Interviewer: What is the target?

Designer: A helix-turn-helix transcriptional regulator from Endozoicomonas atrinae, possibly just one domain of it. The site is an arginine-rich surface of helices, strands and loops.

Interviewer: The target sequence is: MGIERLIDTECLLQWTGYATLDELERFLKRQNIRYAKTGKDRLVTTQAAIDACFLQLPGNTEDDELIRAAEVEKLTGLNRMAIHRAERDGKFPNRIQIGPRSVAWKRSEITAWVEHRRLG

The starting 90-residue minibinder is: SNYYAKLVAEGMKKVKNEAVIEDAKELLKHAPDYADFELEEMIEETEKKVKAAKGVSEEKVKDYELMLNAYKLALEMAEAERLRREALNQ

Modelled complex:
Amino acid sequence: MGIERLIDTECLLQWTGYATLDELERFLKRQNIRYAKTGKDRLVTTQAAIDACFLQLPGNTEDDELIRAAEVEKLTGLNRMAIHRAERDGKFPNRIQIGPRSVAWKRSEITAWVEHRRLG
Amino acid sequence: SNYYAKLVAEGMKKVKNEAVIEDAKELLKHAPDYADFELEEMIEETEKKVKAAKGVSEEKVKDYELMLNAYKLALEMAEAERLRREALNQ
Repeated sequence: MGIERLIDTECLLQWTGYATLDELERFLKRQNIRYAKTGKDRLVTTQAAIDACFLQLPGNTEDDELIRAAEVEKLTGLNRMAIHRAERDGKFPNRIQIGPRSVAWKRSEITAWVEHRRLG
Repeated sequence: SNYYAKLVAEGMKKVKNEAVIEDAKELLKHAPDYADFELEEMIEETEKKVKAAKGVSEEKVKDYELMLNAYKLALEMAEAERLRREALNQ
């Protein structure tokens, strides 16, 4: 394992969509996401801490990872609108809410969907 | 709100690619399904595509400009819905 990439307060607020540090901290505590306070107005965490929380959901495996819309587009060949269309049709892997304004998908589910669509 | 709706209407007259026209229509029909951050990301990405297509492909510029304005209109629709919900919760 290389050095963990730190995710700072500005990134976390943008990523989750919370308006205040207090809301962000309450979210991290509710989700049992490990984080460090580095000052009055500063929080940091790691991608691994976030992944550990969300990759423990039902159907998760230890080798899986969360990927965001850009990587989903690359893997599926679908643009953002086509992803929404596939989700409405009901057979696309469910998005995982990782913040009030942030979503992700399990890589394994996306790759399985691609393989199934190619065969079917 | 009138501004982007007008730009979308004008773009639909100019664009030749029917798939792009249908995408714009589908986006607006399902605008409430999109989160603000998704629309904001698509706006930013489409602005880059417009810039990259200038001087290279007039058709692509028109395609991307239609979608850009459609995303902006969808974002206004999403913001208006959020304000409506907020008022109802008071």

How do we know what binds?

Designer: Every structure and outcome here is computed, and nothing is measured. Mutated residues are always the binder's, and the partners they touch are the target's.

Interviewer: In helix 2, E26 rests on M81 and forms salt bridges with R85 and R88. Is the binder predicted to be weaker or stronger with E26W?

Designer: Weaker, with no reliable placement on the target. Tryptophan probably cannot replace an acid between those arginines.

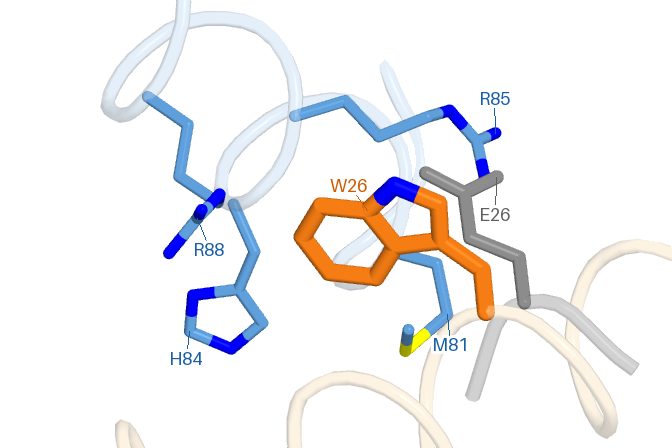
E26W near M81, H84, R85 and R88, with the old side chain gray, the new one orange and target residues blue. Each close-up shows one of several predicted models, with close polar atoms joined by dashes; the text counts only contacts that most of the models share.

Interviewer: Can E26D, at that same position, out-bind the running best in the prediction?

Designer: Yes, it can, and it becomes the running best. D26 leaves M81 but still pairs with R85 and R88, suggesting that charge matters more here than packing.

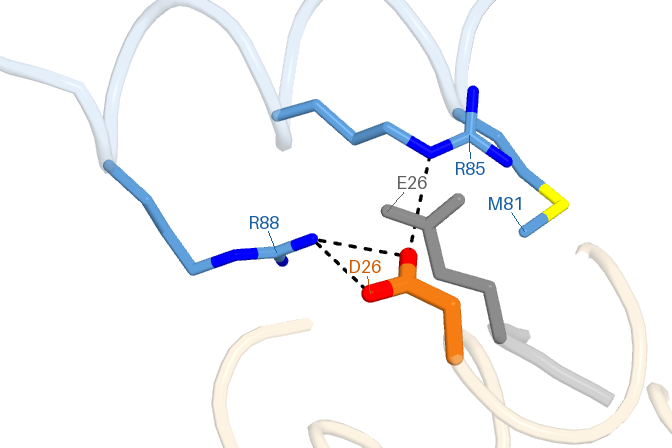
E26D near M81, R85 and R88.

Interviewer: In helix 3, E40 pairs with R101 and E45 with R80. Compare the E40D, E45R mutant with the running best: which is predicted to bind more tightly?

Designer: The running best. The mutant's position is uncertain. A shorter acid may miss R101, or the new arginine may repel R80.

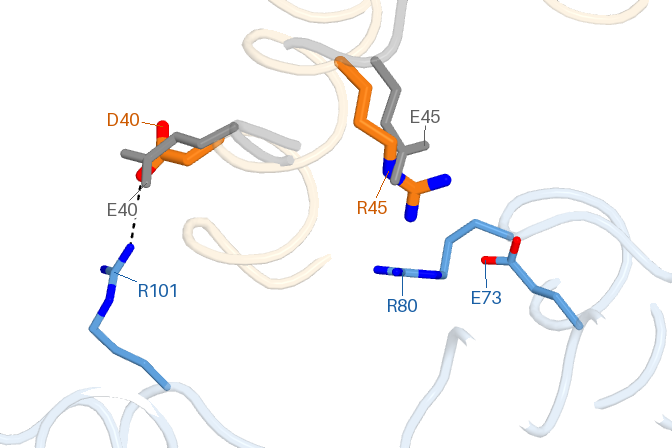
E45R and E40D with E73, R80 and R101.

Interviewer: H30 rests on R88, D36 has no lasting partner, F37 covers R101, S102 and V103, and E38 binds H84 and R95. Weaker or stronger in the model with H30D, D36E, F37S and E38D?

Designer: Stronger, so all are kept. The binder shifts. D30 hydrogen-bonds to H84 and pairs with R88, E36 engages R101 by charge and backbone, and S37 hydrogen-bonds to R68, S102 and R101's backbone. D38 only grazes the target, while the binder's A35 reaches V103 and its R82 reaches P100. Polar groups seem to suit this surface, though no single mutation can be credited.

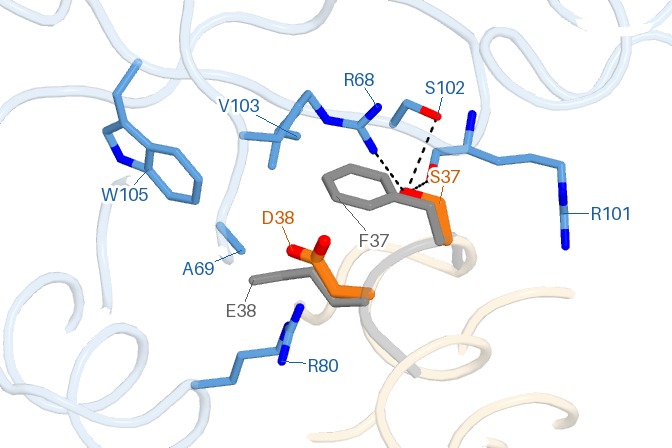
F37S and E38D near R68, R80, R101 and S102, with the old binder overlaid on the new pose.

Interviewer: D30 holds H84 and R88, D33 makes a backbone hydrogen bond to R95, D38 skims R68 and R80, and E41 pairs with R80. Is D30N, D33N, D38G, E41F expected to out-bind the running best?

Designer: No, it falls far short, and no dependable complex emerges. Stripping so much negative charge probably removes the attraction to the arginines.

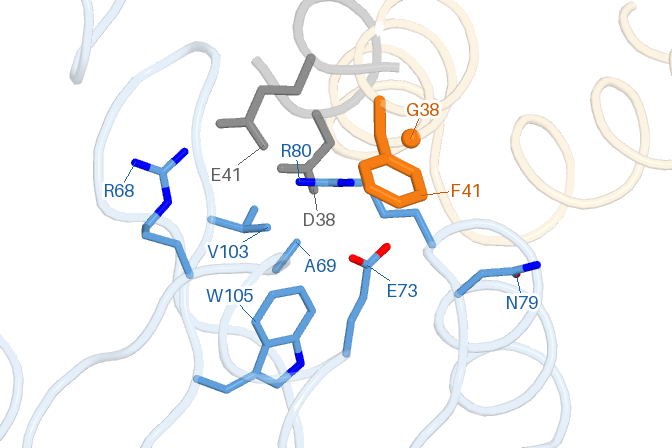
E41F and D38G near R68, E73 and R80, overlaid on the earlier pose.

Interviewer: The binder's P32 in helix 2 and A80 in helix 4 have no steady partners. Which is predicted to bind more tightly, the P32V, A80K mutant or the running best?

Designer: The mutant, which takes over. Neither new residue holds the target, so contacts don't explain it. Replacing proline might steady helix 2.

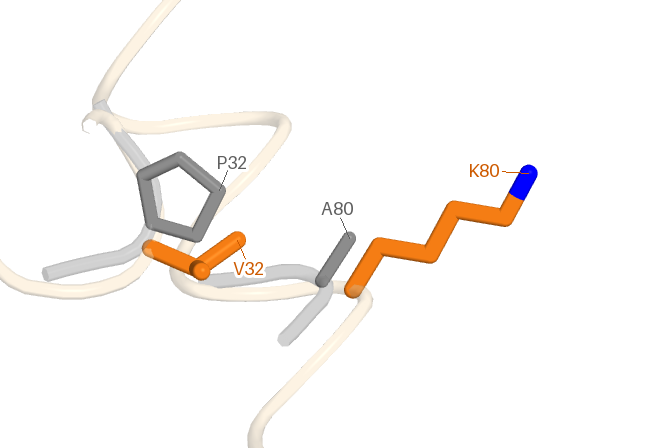
P32V and A80K, with no target residue close enough to draw.

Interviewer: A35, in the loop after helix 2, sits on S102 and V103, and M42 lies against R80. Predicted weaker or stronger with A35G and M42I?

Designer: Much weaker, without a trustworthy pose. Glycine may loosen the loop, and branched isoleucine may fit R80 less well than flexible methionine.

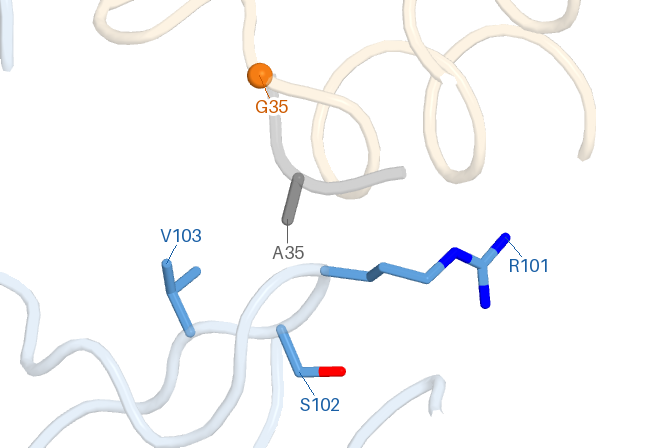
A35G near R101, S102 and V103, overlaid on the earlier pose.

Interviewer: With A35 on those same partners and D38 now paired with R68, can A35W, D38Y beat the running best in the model?

Designer: No, it falls well short and finds no convincing placement. The large rings may crowd the interface, and tyrosine gives up the charge.

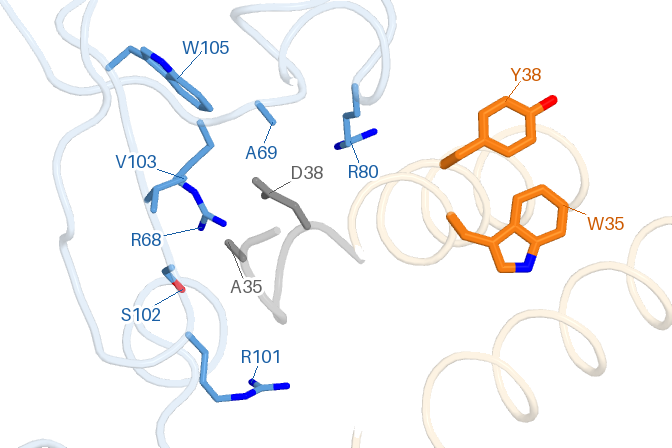
D38Y and A35W near R68, R80, S102 and V103, overlaid on the earlier pose.

Interviewer: L27 lies on M81, and D33 has its backbone bond to R95. Compare L27M, D33E with the running best: which has the tighter predicted binding?

Designer: The mutant, and both mutations stay. M27 remains on M81, while E33 keeps R95 and also packs against and hydrogen-bonds to H84. The binder's Y34 gains R80, although D26 lets go of R88. Glutamate's extra reach may help, but it is not tested alone.

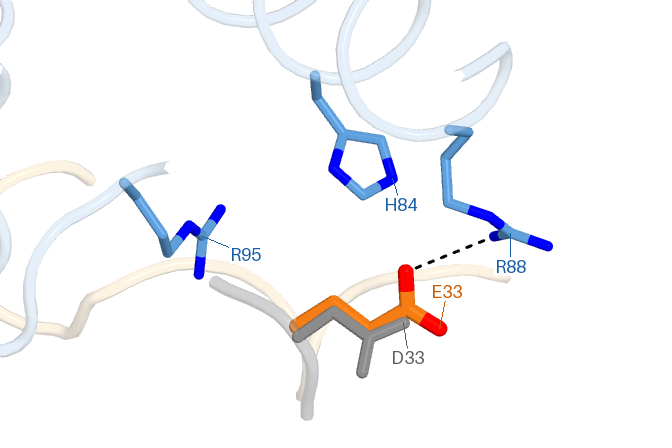
D33E with H84, R88 and R95.

Interviewer: D23 touches M81 and pairs with R85, and A35 still sits on S102 and V103. Is predicted binding weaker or stronger with D23W and A35W?

Designer: Far weaker, with no clear binding mode. Both A35W mutants fare badly, hinting at limited room, though losing the acid beside R85 could also be responsible.

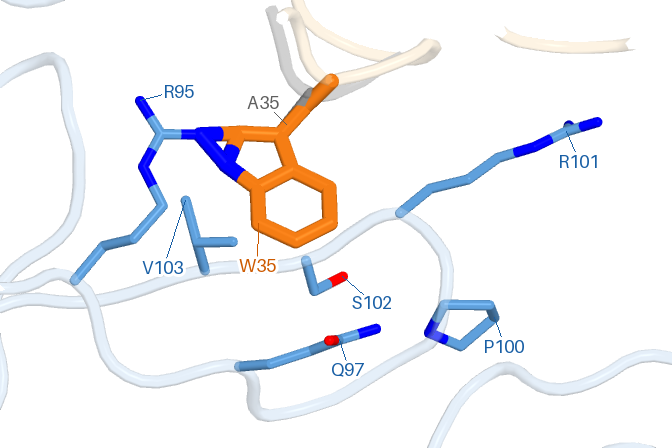
A35W near R101, S102 and V103.

Interviewer: E36 grips R101, and D38 now pairs with R68 and R80. Can E36M, D38E out-bind the running best in the prediction?

Designer: No, it trails by a long way and cannot be placed reliably. Methionine cannot form a salt bridge, and a longer acid may fit poorly between the arginines.

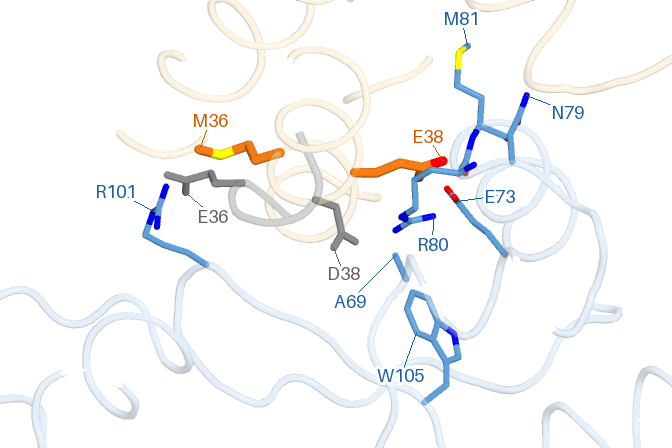
D38E and E36M near R80 and R101, overlaid on the earlier pose.

Interviewer: D26 pairs with R85, D30 holds H84 and R88, E41 now grazes R68 and A70, and E86 grazes P100. Which should bind more tightly in the model, D26R, D30E, E41D, E86A or the running best?

Designer: The running best, by far. E30 keeps its partners, D41 brushes R80, and A86 has no steady contact. R26 puts positive charge beside R85, the likeliest problem. The D23 link to R85, the S37 link to S102 and the D38 link to R68 also vanish.

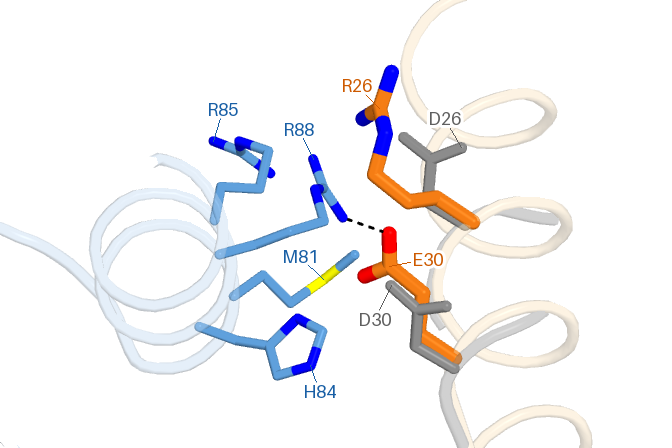
D30E and D26R with M81, H84, R85 and R88.

Interviewer: Y34 lies against R80 and H84, and S37 hydrogen-bonds to R68, R101 and S102. Weaker or stronger in prediction with Y34G and S37Y?

Designer: Much weaker, and the pose is unresolved. Glycine removes the ring's packing, while tyrosine may be too big for serine's polar niche.

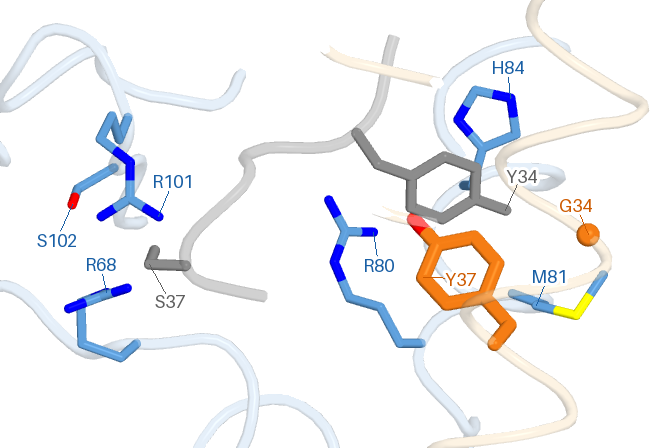
S37Y and Y34G near R68, R80, H84 and S102, overlaid on the earlier pose.

Interviewer: Given E36's hold on R101 and E86's slight touch on P100, is E36V, E86M expected to out-bind the running best?

Designer: No, it falls far short, with no settled complex. As with E36M, the acid facing R101 is gone, which suggests it matters, although neither mutant isolates it.

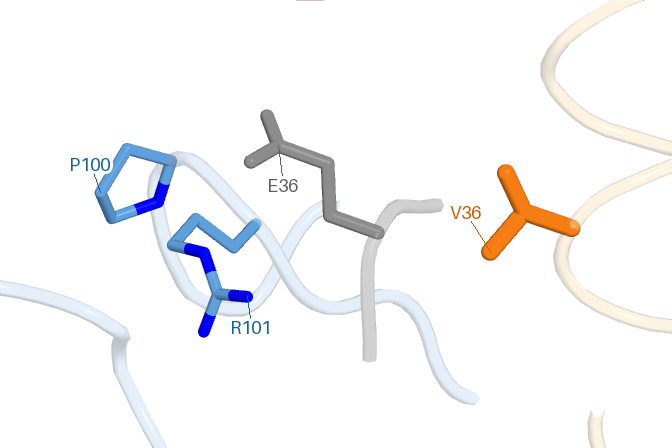
E36V near P100 and R101, overlaid on the earlier pose.

Interviewer: G11 in helix 1 has no steady partner, D30 holds H84 and R88, Y34 touches R80 and H84, and S37 binds R68, R101 and S102. Compare G11N, D30F, Y34W, S37N with the running best: which is predicted to be tighter?

Designer: The running best, by a wide margin. The binder shifts, and N11 stays unengaged. W34 adds M81 and N37 swaps R68 for Q14's backbone, but F30 merely rests on R88. The new packing apparently cannot offset the lost polar bonds.

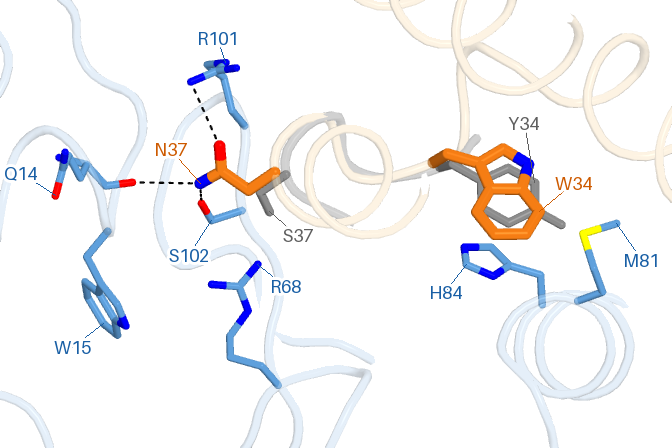
S37N and Y34W near Q14, M81, H84, R101 and S102.

Interviewer: Besides D30 on H84 and R88, the binder's R82 lies against P100 and R101, despite sharing R101's charge. Predicted weaker or stronger with D30E and R82M?

Designer: Far weaker, with no credible placement. Removing a repulsion might be expected to help, and E30 keeps its partners in an earlier mutant, so the contacts give no clear explanation.

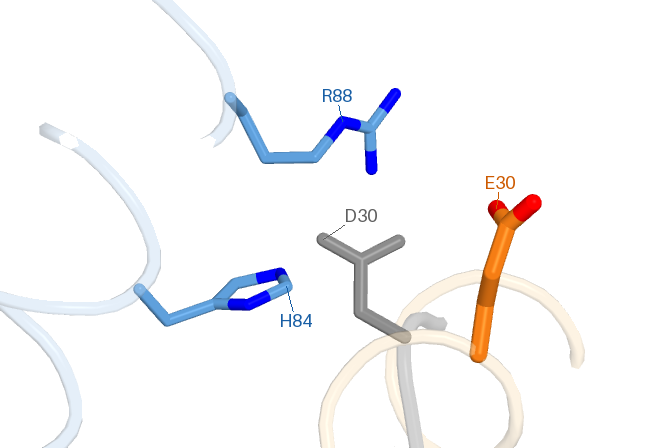
D30E near H84 and R88, overlaid on the earlier pose.

Interviewer: D30 and R82 have those same partners, E33 binds H84 and R95, and E41 skims R68 and A70. Can D30E, E33I, E41L, R82L out-bind the running best in the model?

Designer: No, it falls far short and lacks a reliable pose. Isoleucine cannot make glutamate's hydrogen bond to H84, and the mutant sheds acids near a positive surface. Either could contribute.

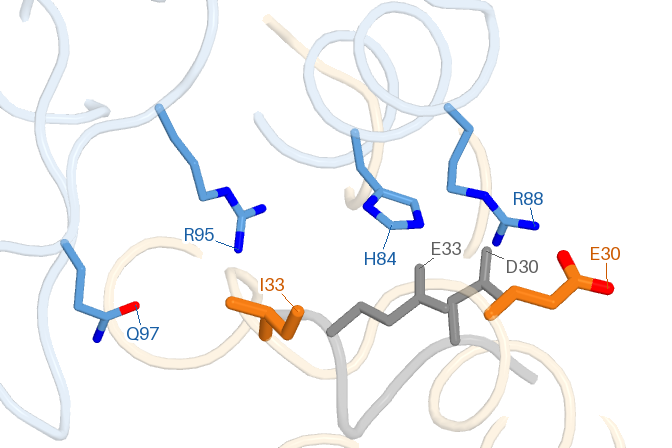
E33I and D30E near H84, R88 and R95, overlaid on the earlier pose.

Interviewer: Which design is best overall?

Designer: The one carrying E26D, L27M, H30D, P32V, D33E, D36E, F37S, E38D and A80K. It is predicted to bind far better than the start, with a confidently modelled interface.

Its sequence is: SNYYAKLVAEGMKKVKNEAVIEDAKDMLKDAVEYAESDLEEMIEETEKKVKAAKGVSEEKVKDYELMLNAYKLALEMAEKERLRREALNQ

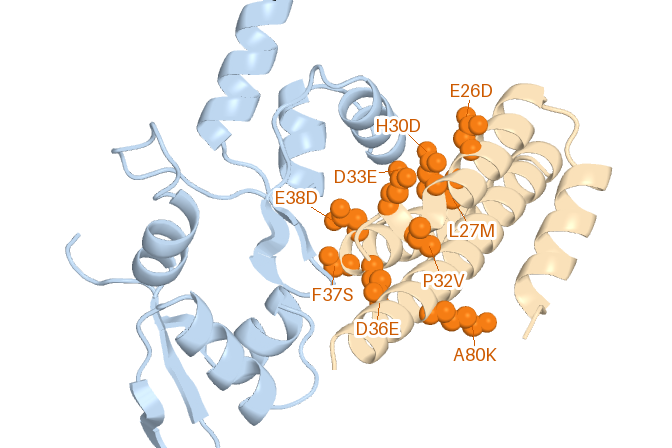
The final complex, with the target pale blue, the binder pale orange and changed side chains as orange spheres.

Interviewer: What does this target want from a binder?

Designer: The predictions favor acids facing its arginines: D23 and D26 at R85, D30 at R88 and H84, D38 at R68 and R80, and E36 and E40 at R101. E33 reaches H84 and R95. Small residues suit the stretch from R101 to V103, with A35 packing and S37 hydrogen-bonding. The binder's M27 covers M81, its Y34 and M42 pack on R80, and its R82 rests on P100.

They disfavor removing those acids, placing positive charge beside R85, putting bulky rings at binder positions 26, 35 or 37, and adding glycine to the loop. Even changing an acid's length can matter. Only the changes E26W and E26D are tested singly, so the other preferences are inferred from combinations.